# Nanobody design against a fungal crystallin-like protein

The surface covered here is a patchwork of aromatic side chains and polar loops on a Streptomyces killer toxin-like beta/gamma crystallin domain-containing protein from Sordariomycetes. The binder is a nanobody that meets it with both its CDR loops and its framework.

Target sequence: MVRITAASVLAVAATYLQSVSAIKEIDLFSCFGDTQVGINKYFSLGTRAPTDSRVIFRCWADAGETNIDVGNVVTYNSGNNAGFLEYEPGDGWLYRHNFGKNVWNNTRNGKGWGAVVKIHIN

Starting nanobody: QVQLQESGGGLVQPGGSLRLSCTASESLSSISSVGWYRQISGKERELVARIIIKSGAADYSDSVKGRFTITRDNTKNTVYLQMNSLKRGDTAVYYCNAIIFEGGLVYVIWGQGTQVTVSS

Computed backbone of the complex, before any changes:
């Protein structure tokens, strides 16, 4: 009984650590590179500072989950990934949004995403 | 500043064809890739096809493979989406976007969209 419990805990911990530790932020040329066929591979967030008309991107690779602090998010591209993001739109509440593969979401019904504080890639 | 204008949308019967155009205000040579996305009412924009401007290499979503073809014409600054064997589920607003590398940054420019309606 105790030995089975210990083995189950180790297996779960190892699987959990592997899943969480894989995700990482990558550079924009790796994310959007000219030489890659099928360039819709990576999850990205687009941000726009209040005084800037441009949308600036940040990208993540691999499966896993990470806490982040990315403000002024106006769009995301899921790439070839399913998962979720958690966001704080500025009303004092935290929300979770699930996404599927190959989605480019420009709005939360025209409202933007505010701050994205967690991403999870399956 | 690159601007994109879509055209060629309309009403078509199931099994029919349409060709969409995405015309850039500047030379395509300044653009890394152009993609077509579609937004079915009540859903998020989903990838349809993307083309790398320099190489002409293209990729497609599974839902349109074998039916849609993306091409470019550098002399007209235009990317085309040829849509054949259209189905009612292809009804959507179709948008193109351009990905541009400049100064170590990535910029994404969207067009305004063109409606495609597949109905008898």
């Amino acid at each position: 009984m105790v030995r089975i419990t210990a083995a189950s805990v180790l297996a779960v911990a190892a699987t959990y650590l592997q899943s969480v530790s894989a995700i990482k932020e990558i550079d924009l040329f790796s994310c959007f590179g000219d030489t890659q066929v099928g360039i819709n591979k990576y999850f990205s967030l687009g941000t726009r500072a209040p005084t800037d008309s441009r949308v600036i991107f940040r990208c993540w690779a691999d499966a896993g989950e990470t806490n982040i602090d990315v403000g002024n998010v106006v769009t995301y591209n899921s790439g070839n990934n399913a998962g979720f993001l958690e966001y704080e739109p500025g009303d004092g509440w935290l929300y979770r949004h699930n996404f599927g593969k190959n989605v480019w979401n420009n709005t939360r019904n025209g409202k933007g995403w505010g701050a994205v504080v967690k991403i999870h890639i399956n | 500043q690159v601007q994109l204008q879509e055209s060629g949308g309309g009403l078509v019967q199931p099994g029919g064809s349409l060709r969409l155009s995405c015309t850039a205000s500047e030379s395509l040579s300044s653009i890394s890739s152009v993609g077509w996305y579609r937004q079915i009412s009540g859903k998020e924009r989903e990838l349809v096809a993307r083309i790398i401007i320099k190489s002409g290499a293209a990729d497609y979503s599974d839902s349109v493979k074998g039916r849609f073809t993306i091409t470019r014409d550098n002399t007209k600054n235009t990317v085309y989406l040829q849509m054949n064997s259209l189905k009612r589920g292809d009804t959507a607003v179709y948008y193109c976007n351009a990905i541009i590398f400049e100064g170590g940054l990535v910029y994404v420019i969207w067009g305004q969209g063109t409606q495609v309606t597949v109905s008898s």

Numbering is sequential along each chain, with no antibody scheme. Every structure and every effect on binding described here is a computer prediction, not a measurement. Each design adds substitutions to the running best and replaces it only if predicted to bind better.

## 1. Y107→D

In the binder's CDR3, Y107 lies against target R54 and hydrogen-bonds to it. The substitution is strongly favored by the calculation and enters the running best. D107 forms a salt bridge with R54, while binder L105 moves from target I56 to R54. A carboxylate probably complements the positive arginine better than a neutral phenol does.

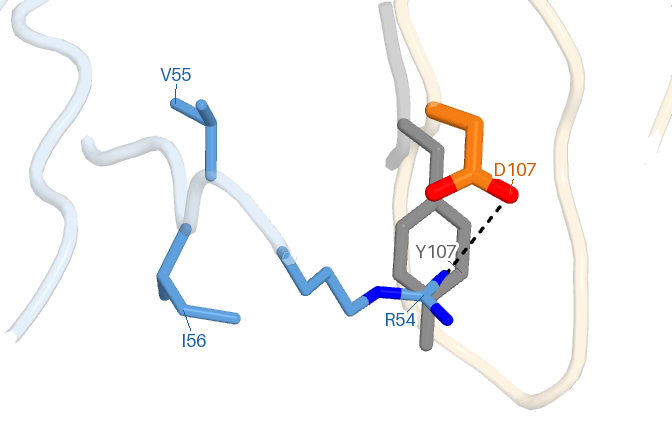
Y107→D near target R54, V55 and I56, with the old side chain gray, the new one orange and target residues blue. Each close-up shows one of several predicted models, with close polar atoms joined by dashes; the discussion ignores those that don't recur across predictions.

## 2. R50→Y + L105→A

R50 in CDR2 grazes target W104, and L105 in CDR3 rests against target R54. The predicted effect is negative. Y50 contacts target G38, while A105 only brushes target L28. Lost packing on R54 may matter, but the substitutions cannot be judged separately.

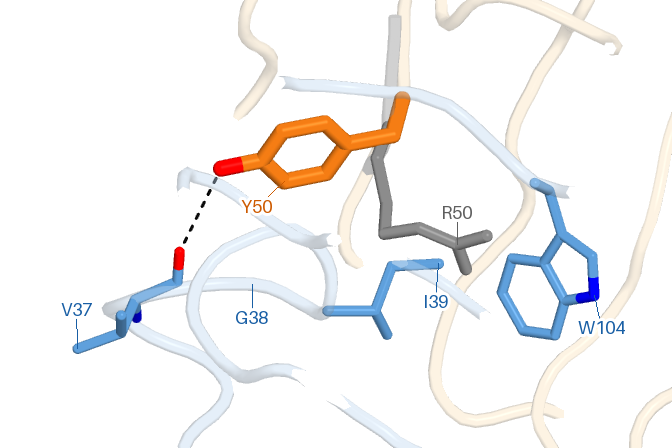
R50→Y with target V37, G38, I39 and W104.

## 3. S32→T + F101→W

S32 in CDR1 skims target F32, while F101 in CDR3 nestles against target F29, F32 and G33. This design is a much poorer predicted binder, and the model cannot place it reliably. Tryptophan may be too bulky here, though either substitution could be responsible.

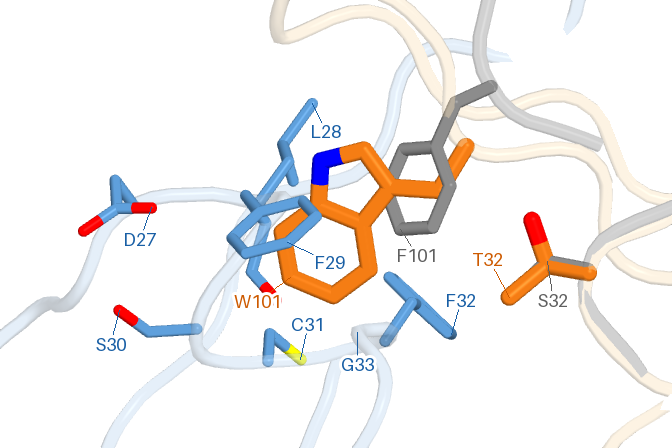
S32→T + F101→W laid onto the earlier design's pose, with target D27 through G33.

## 4. S32→K + F101→H

Again the substitutions replace S32, at the edge of target F32, and F101, on target F29, F32 and G33. They are expected to reduce affinity sharply. The binder shifts: K32 forms a salt bridge with target D34, and H101 touches target F32 and hydrogen-bonds to its backbone. These polar bonds apparently fail to compensate for the altered pose and lost packing.

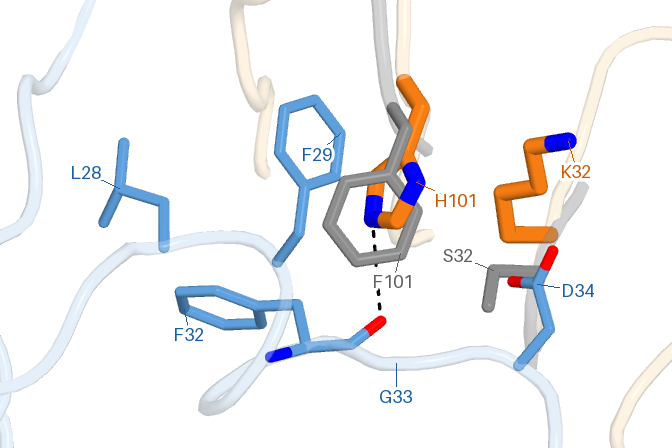
S32→K + F101→H with target L28, F29, F32, G33 and D34.

## 5. D107→W

Binder D107 holds the salt bridge to target R54. Tryptophan is disfavored by the calculation. It finds no stable partner, and binder L105 slips from R54 back to target I56. Both aromatic residues tried here fare worse than aspartate, suggesting that charge matters more than size.

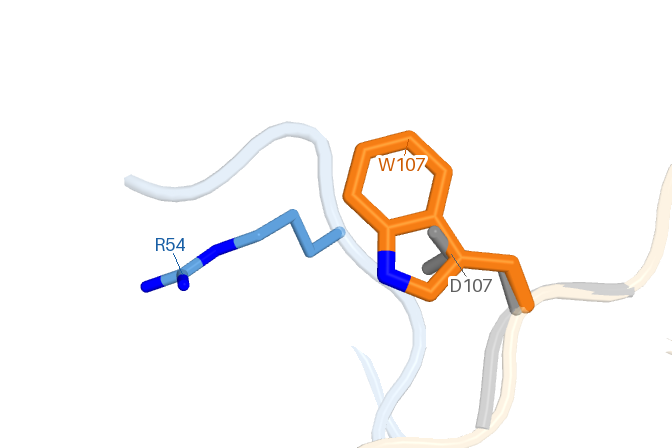
D107→W with target R54.

## 6. F101→Y + V106→A

Binder F101 covers target F29, F32 and G33, while V106, also in CDR3, sits among target L28, F32 and F57. The pair is predicted to be harmless but no help, so the running best stands. Y101 contacts target L28, F29 and G33, A106 retains only F32, and framework L47 gains packing on target N102. Gains and losses may cancel, or both substitutions may be neutral.

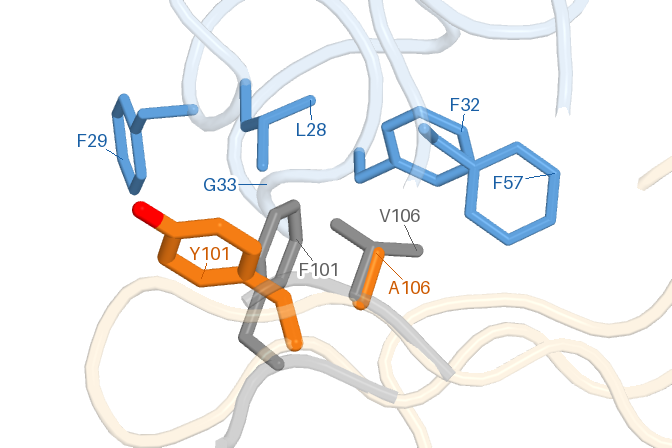
F101→Y + V106→A with target L28, F29, F32, G33 and F57.

## 7. I52→L + I99→D

I52 in CDR2 lightly touches target D34, T35 and Q36, and I99 in CDR3 leans on target F32. The predicted effect is strongly negative, with no dependable binding arrangement. Placing a charge against a phenylalanine is the likelier problem, though it is not tested alone.

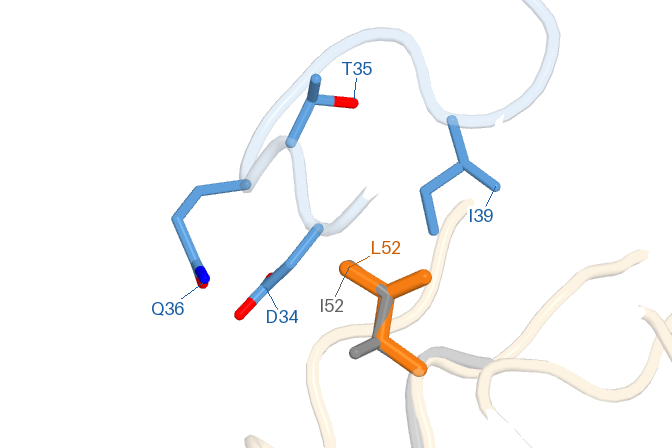
I52→L laid onto the earlier design's pose, with target D34, T35, Q36 and I39.

## 8. F101→D + V106→I

Binder F101 and V106 together cover target L28, F29, F32, G33 and F57. The calculation strongly disfavors these replacements. D101 hardly reaches target F29, I106 keeps F32 and F57 but loses L28, and framework E44 loses packing on target N105. Aspartate probably suits this hydrophobic patch poorly, although isoleucine may share the blame.

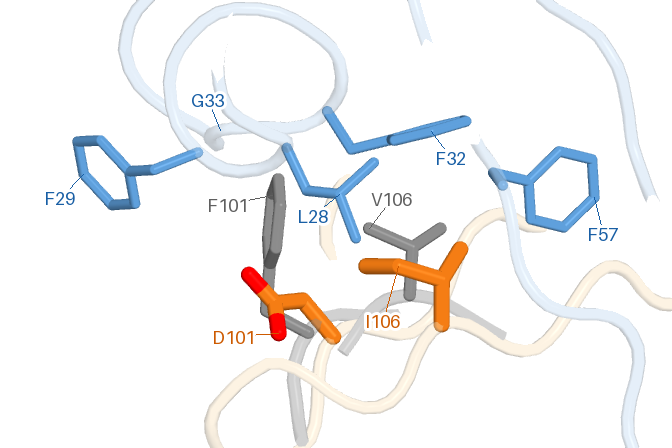
F101→D + V106→I with target L28, F29, F32, G33 and F57.

## 9. V106→L + D107→Y

Binder V106 contacts target L28, F32 and F57, and D107 pairs with target R54. This combination is predicted to be very harmful, leaving the binder's placement uncertain. Restoring tyrosine removes the charge pair, but the starting design docks with Y107, so crowding by leucine may contribute too.

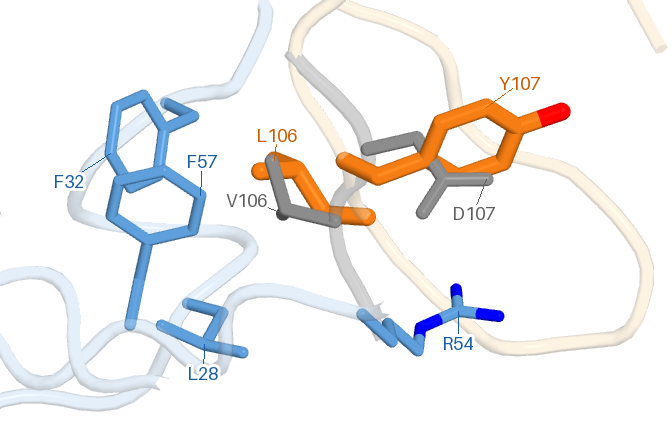
V106→L + D107→Y laid onto the earlier design's pose, with target L28, F32, R54 and F57.

## 10. F101→P

Only binder F101, the ring against target F29, F32 and G33, changes. The result is a poorer predicted binder. Proline makes no lasting contact, and binder V106 loses target L28. The ring seems to supply useful packing, though proline may also distort the loop.

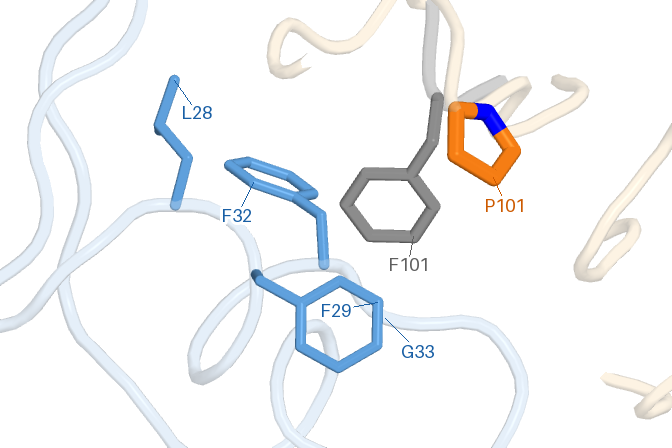
F101→P with target L28, F29, F32 and G33.

## 11. V108→G

V108 in CDR3 rests against target F57 and W104. Glycine is expected to reduce affinity greatly, and no convincing complex emerges. Removing the side chain probably leaves a gap beside these aromatic residues and makes the backbone more flexible.

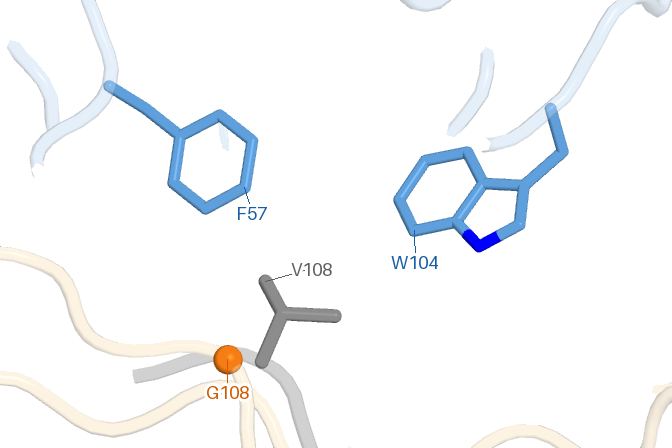
V108→G with target F57 and W104.

## 12. I52→L + F101→Y

Binder I52 makes only glancing contact with target D34, T35 and Q36, while F101 lies on target F29, F32 and G33. The predicted effect is positive, and both substitutions join the running best.

L52 settles against target D34, T35, Q36 and I39, Y101 contacts target L28 and F29, and binder L47 gains packing on target N102. Leucine's different branching may fit this loop better, though the credit belongs to the pair. Its acceptance also points toward I99→D as the trouble in design 7.

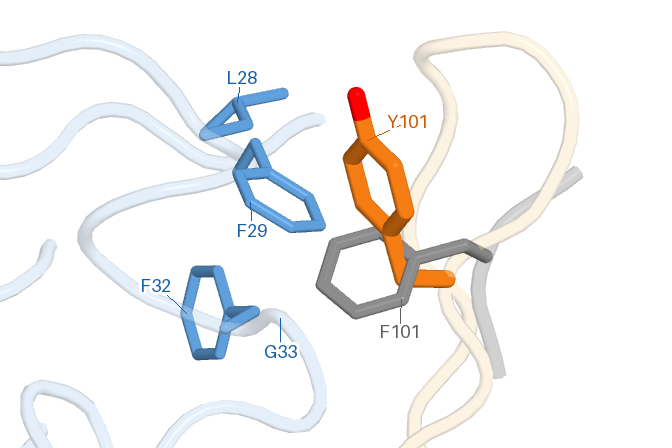
F101→Y with target L28, F29, F32 and G33.

## 13. K54→Y

The binder's K54, in CDR2, is just within reach of target D34. Tyrosine is strongly disfavored by the calculation, which yields no trustworthy pose. So faint a contact does not explain the result, although lost attraction to the aspartate could contribute.

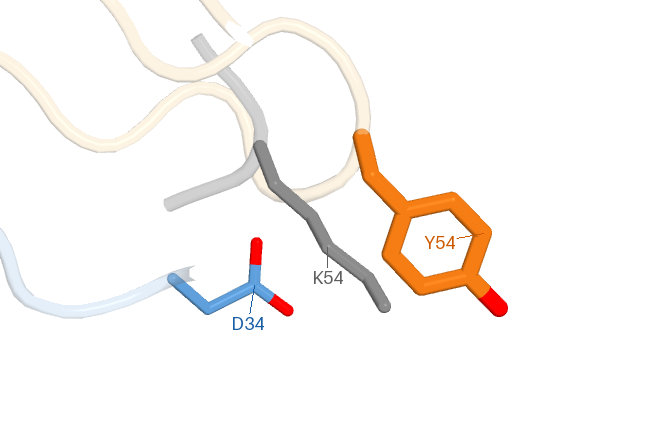
K54→Y with target D34.

## 14. I99→G + Y101→V

Binder I99 now spans target F32 and W104, and Y101 lies against target L28 and F29. This design is a far poorer predicted binder, without a well-defined position on the target. Shrinking both side chains presumably strips away too much hydrophobic contact.

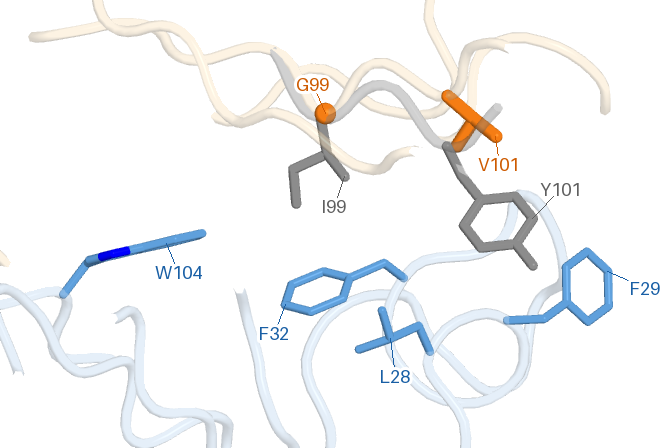
I99→G + Y101→V laid onto the earlier design's pose, with target L28, F29, F32 and W104.

## 15. S32→Y + D59→Q

Binder S32 now contacts target D34, and D59 in CDR2 touches target I39. The pair is predicted to be very harmful, and docking becomes unreliable. Tyrosine may crowd the target loop, but the loss of the charge at binder position 59 could also matter.

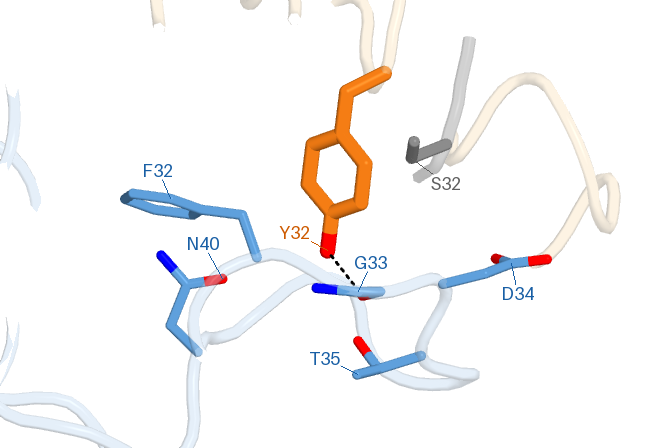
S32→Y with target F32, G33, D34, T35 and N40.

## 16. S32→T + L105→Q

Binder S32 sits against target D34, while L105 now only grazes target R54. These substitutions are expected to enhance affinity, and both are kept.

T32 contacts target G33 and D34, and Q105 hydrogen-bonds to R54, although packing is lost between binder E44 and target N105 and between binder L52 and target D34. Threonine's methyl group and glutamine's amide may each help. The acceptance of T32 makes tryptophan the likelier culprit in design 3.

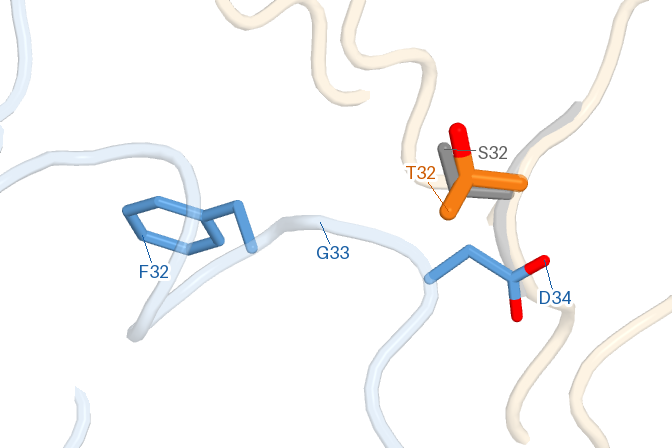
S32→T with target F32, G33 and D34.

## What the target wants from a binder

The best design overall is design 16, carrying S32→T + I52→L + F101→Y + L105→Q + Y107→D. It has a confidently modelled interface and is a much better predicted binder than the start.

Final nanobody: QVQLQESGGGLVQPGGSLRLSCTASESLSSITSVGWYRQISGKERELVARILIKSGAADYSDSVKGRFTITRDNTKNTVYLQMNSLKRGDTAVYYCNAIIYEGGQVDVIWGQGTQVTVSS

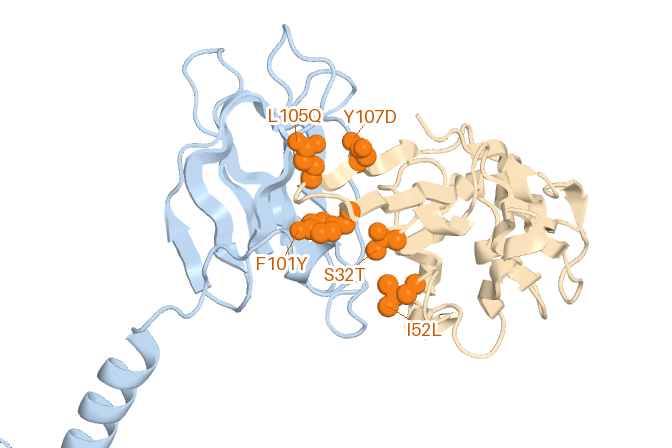
The final complex, with the target pale blue, the binder pale orange and side chains that differ from the start as orange spheres.

The predictions favor hydrophobic cover for target L28, F29, F32, F57 and W104, supplied by binder I99, V106, V108 and phenylalanine or tyrosine at 101. At target R54 they favor aspartate at binder position 107, the clearest single gain, with a hydrogen-bonding glutamine at 105 alongside it.

Along the target loop from G33 to I39, the favored designs use a small threonine at binder position 32 and leucine at 52, and retain K54. The framework also carries the modelled interface, though it is never varied: binder Y37 and W110 flank target W104, R45 and L47 form backbone hydrogen bonds with target W104 and N102, and E44 bonds to target Y76 and N105.

The predictions argue against aromatic residues at binder position 107, tyrosine at 54, proline at 101 and glycine at 108. Less certainly, because the evidence comes from paired substitutions, they discourage acidic residues on the hydrophobic patch, shrinking binder residues 99 and 101, and large side chains at binder positions 32 and 106.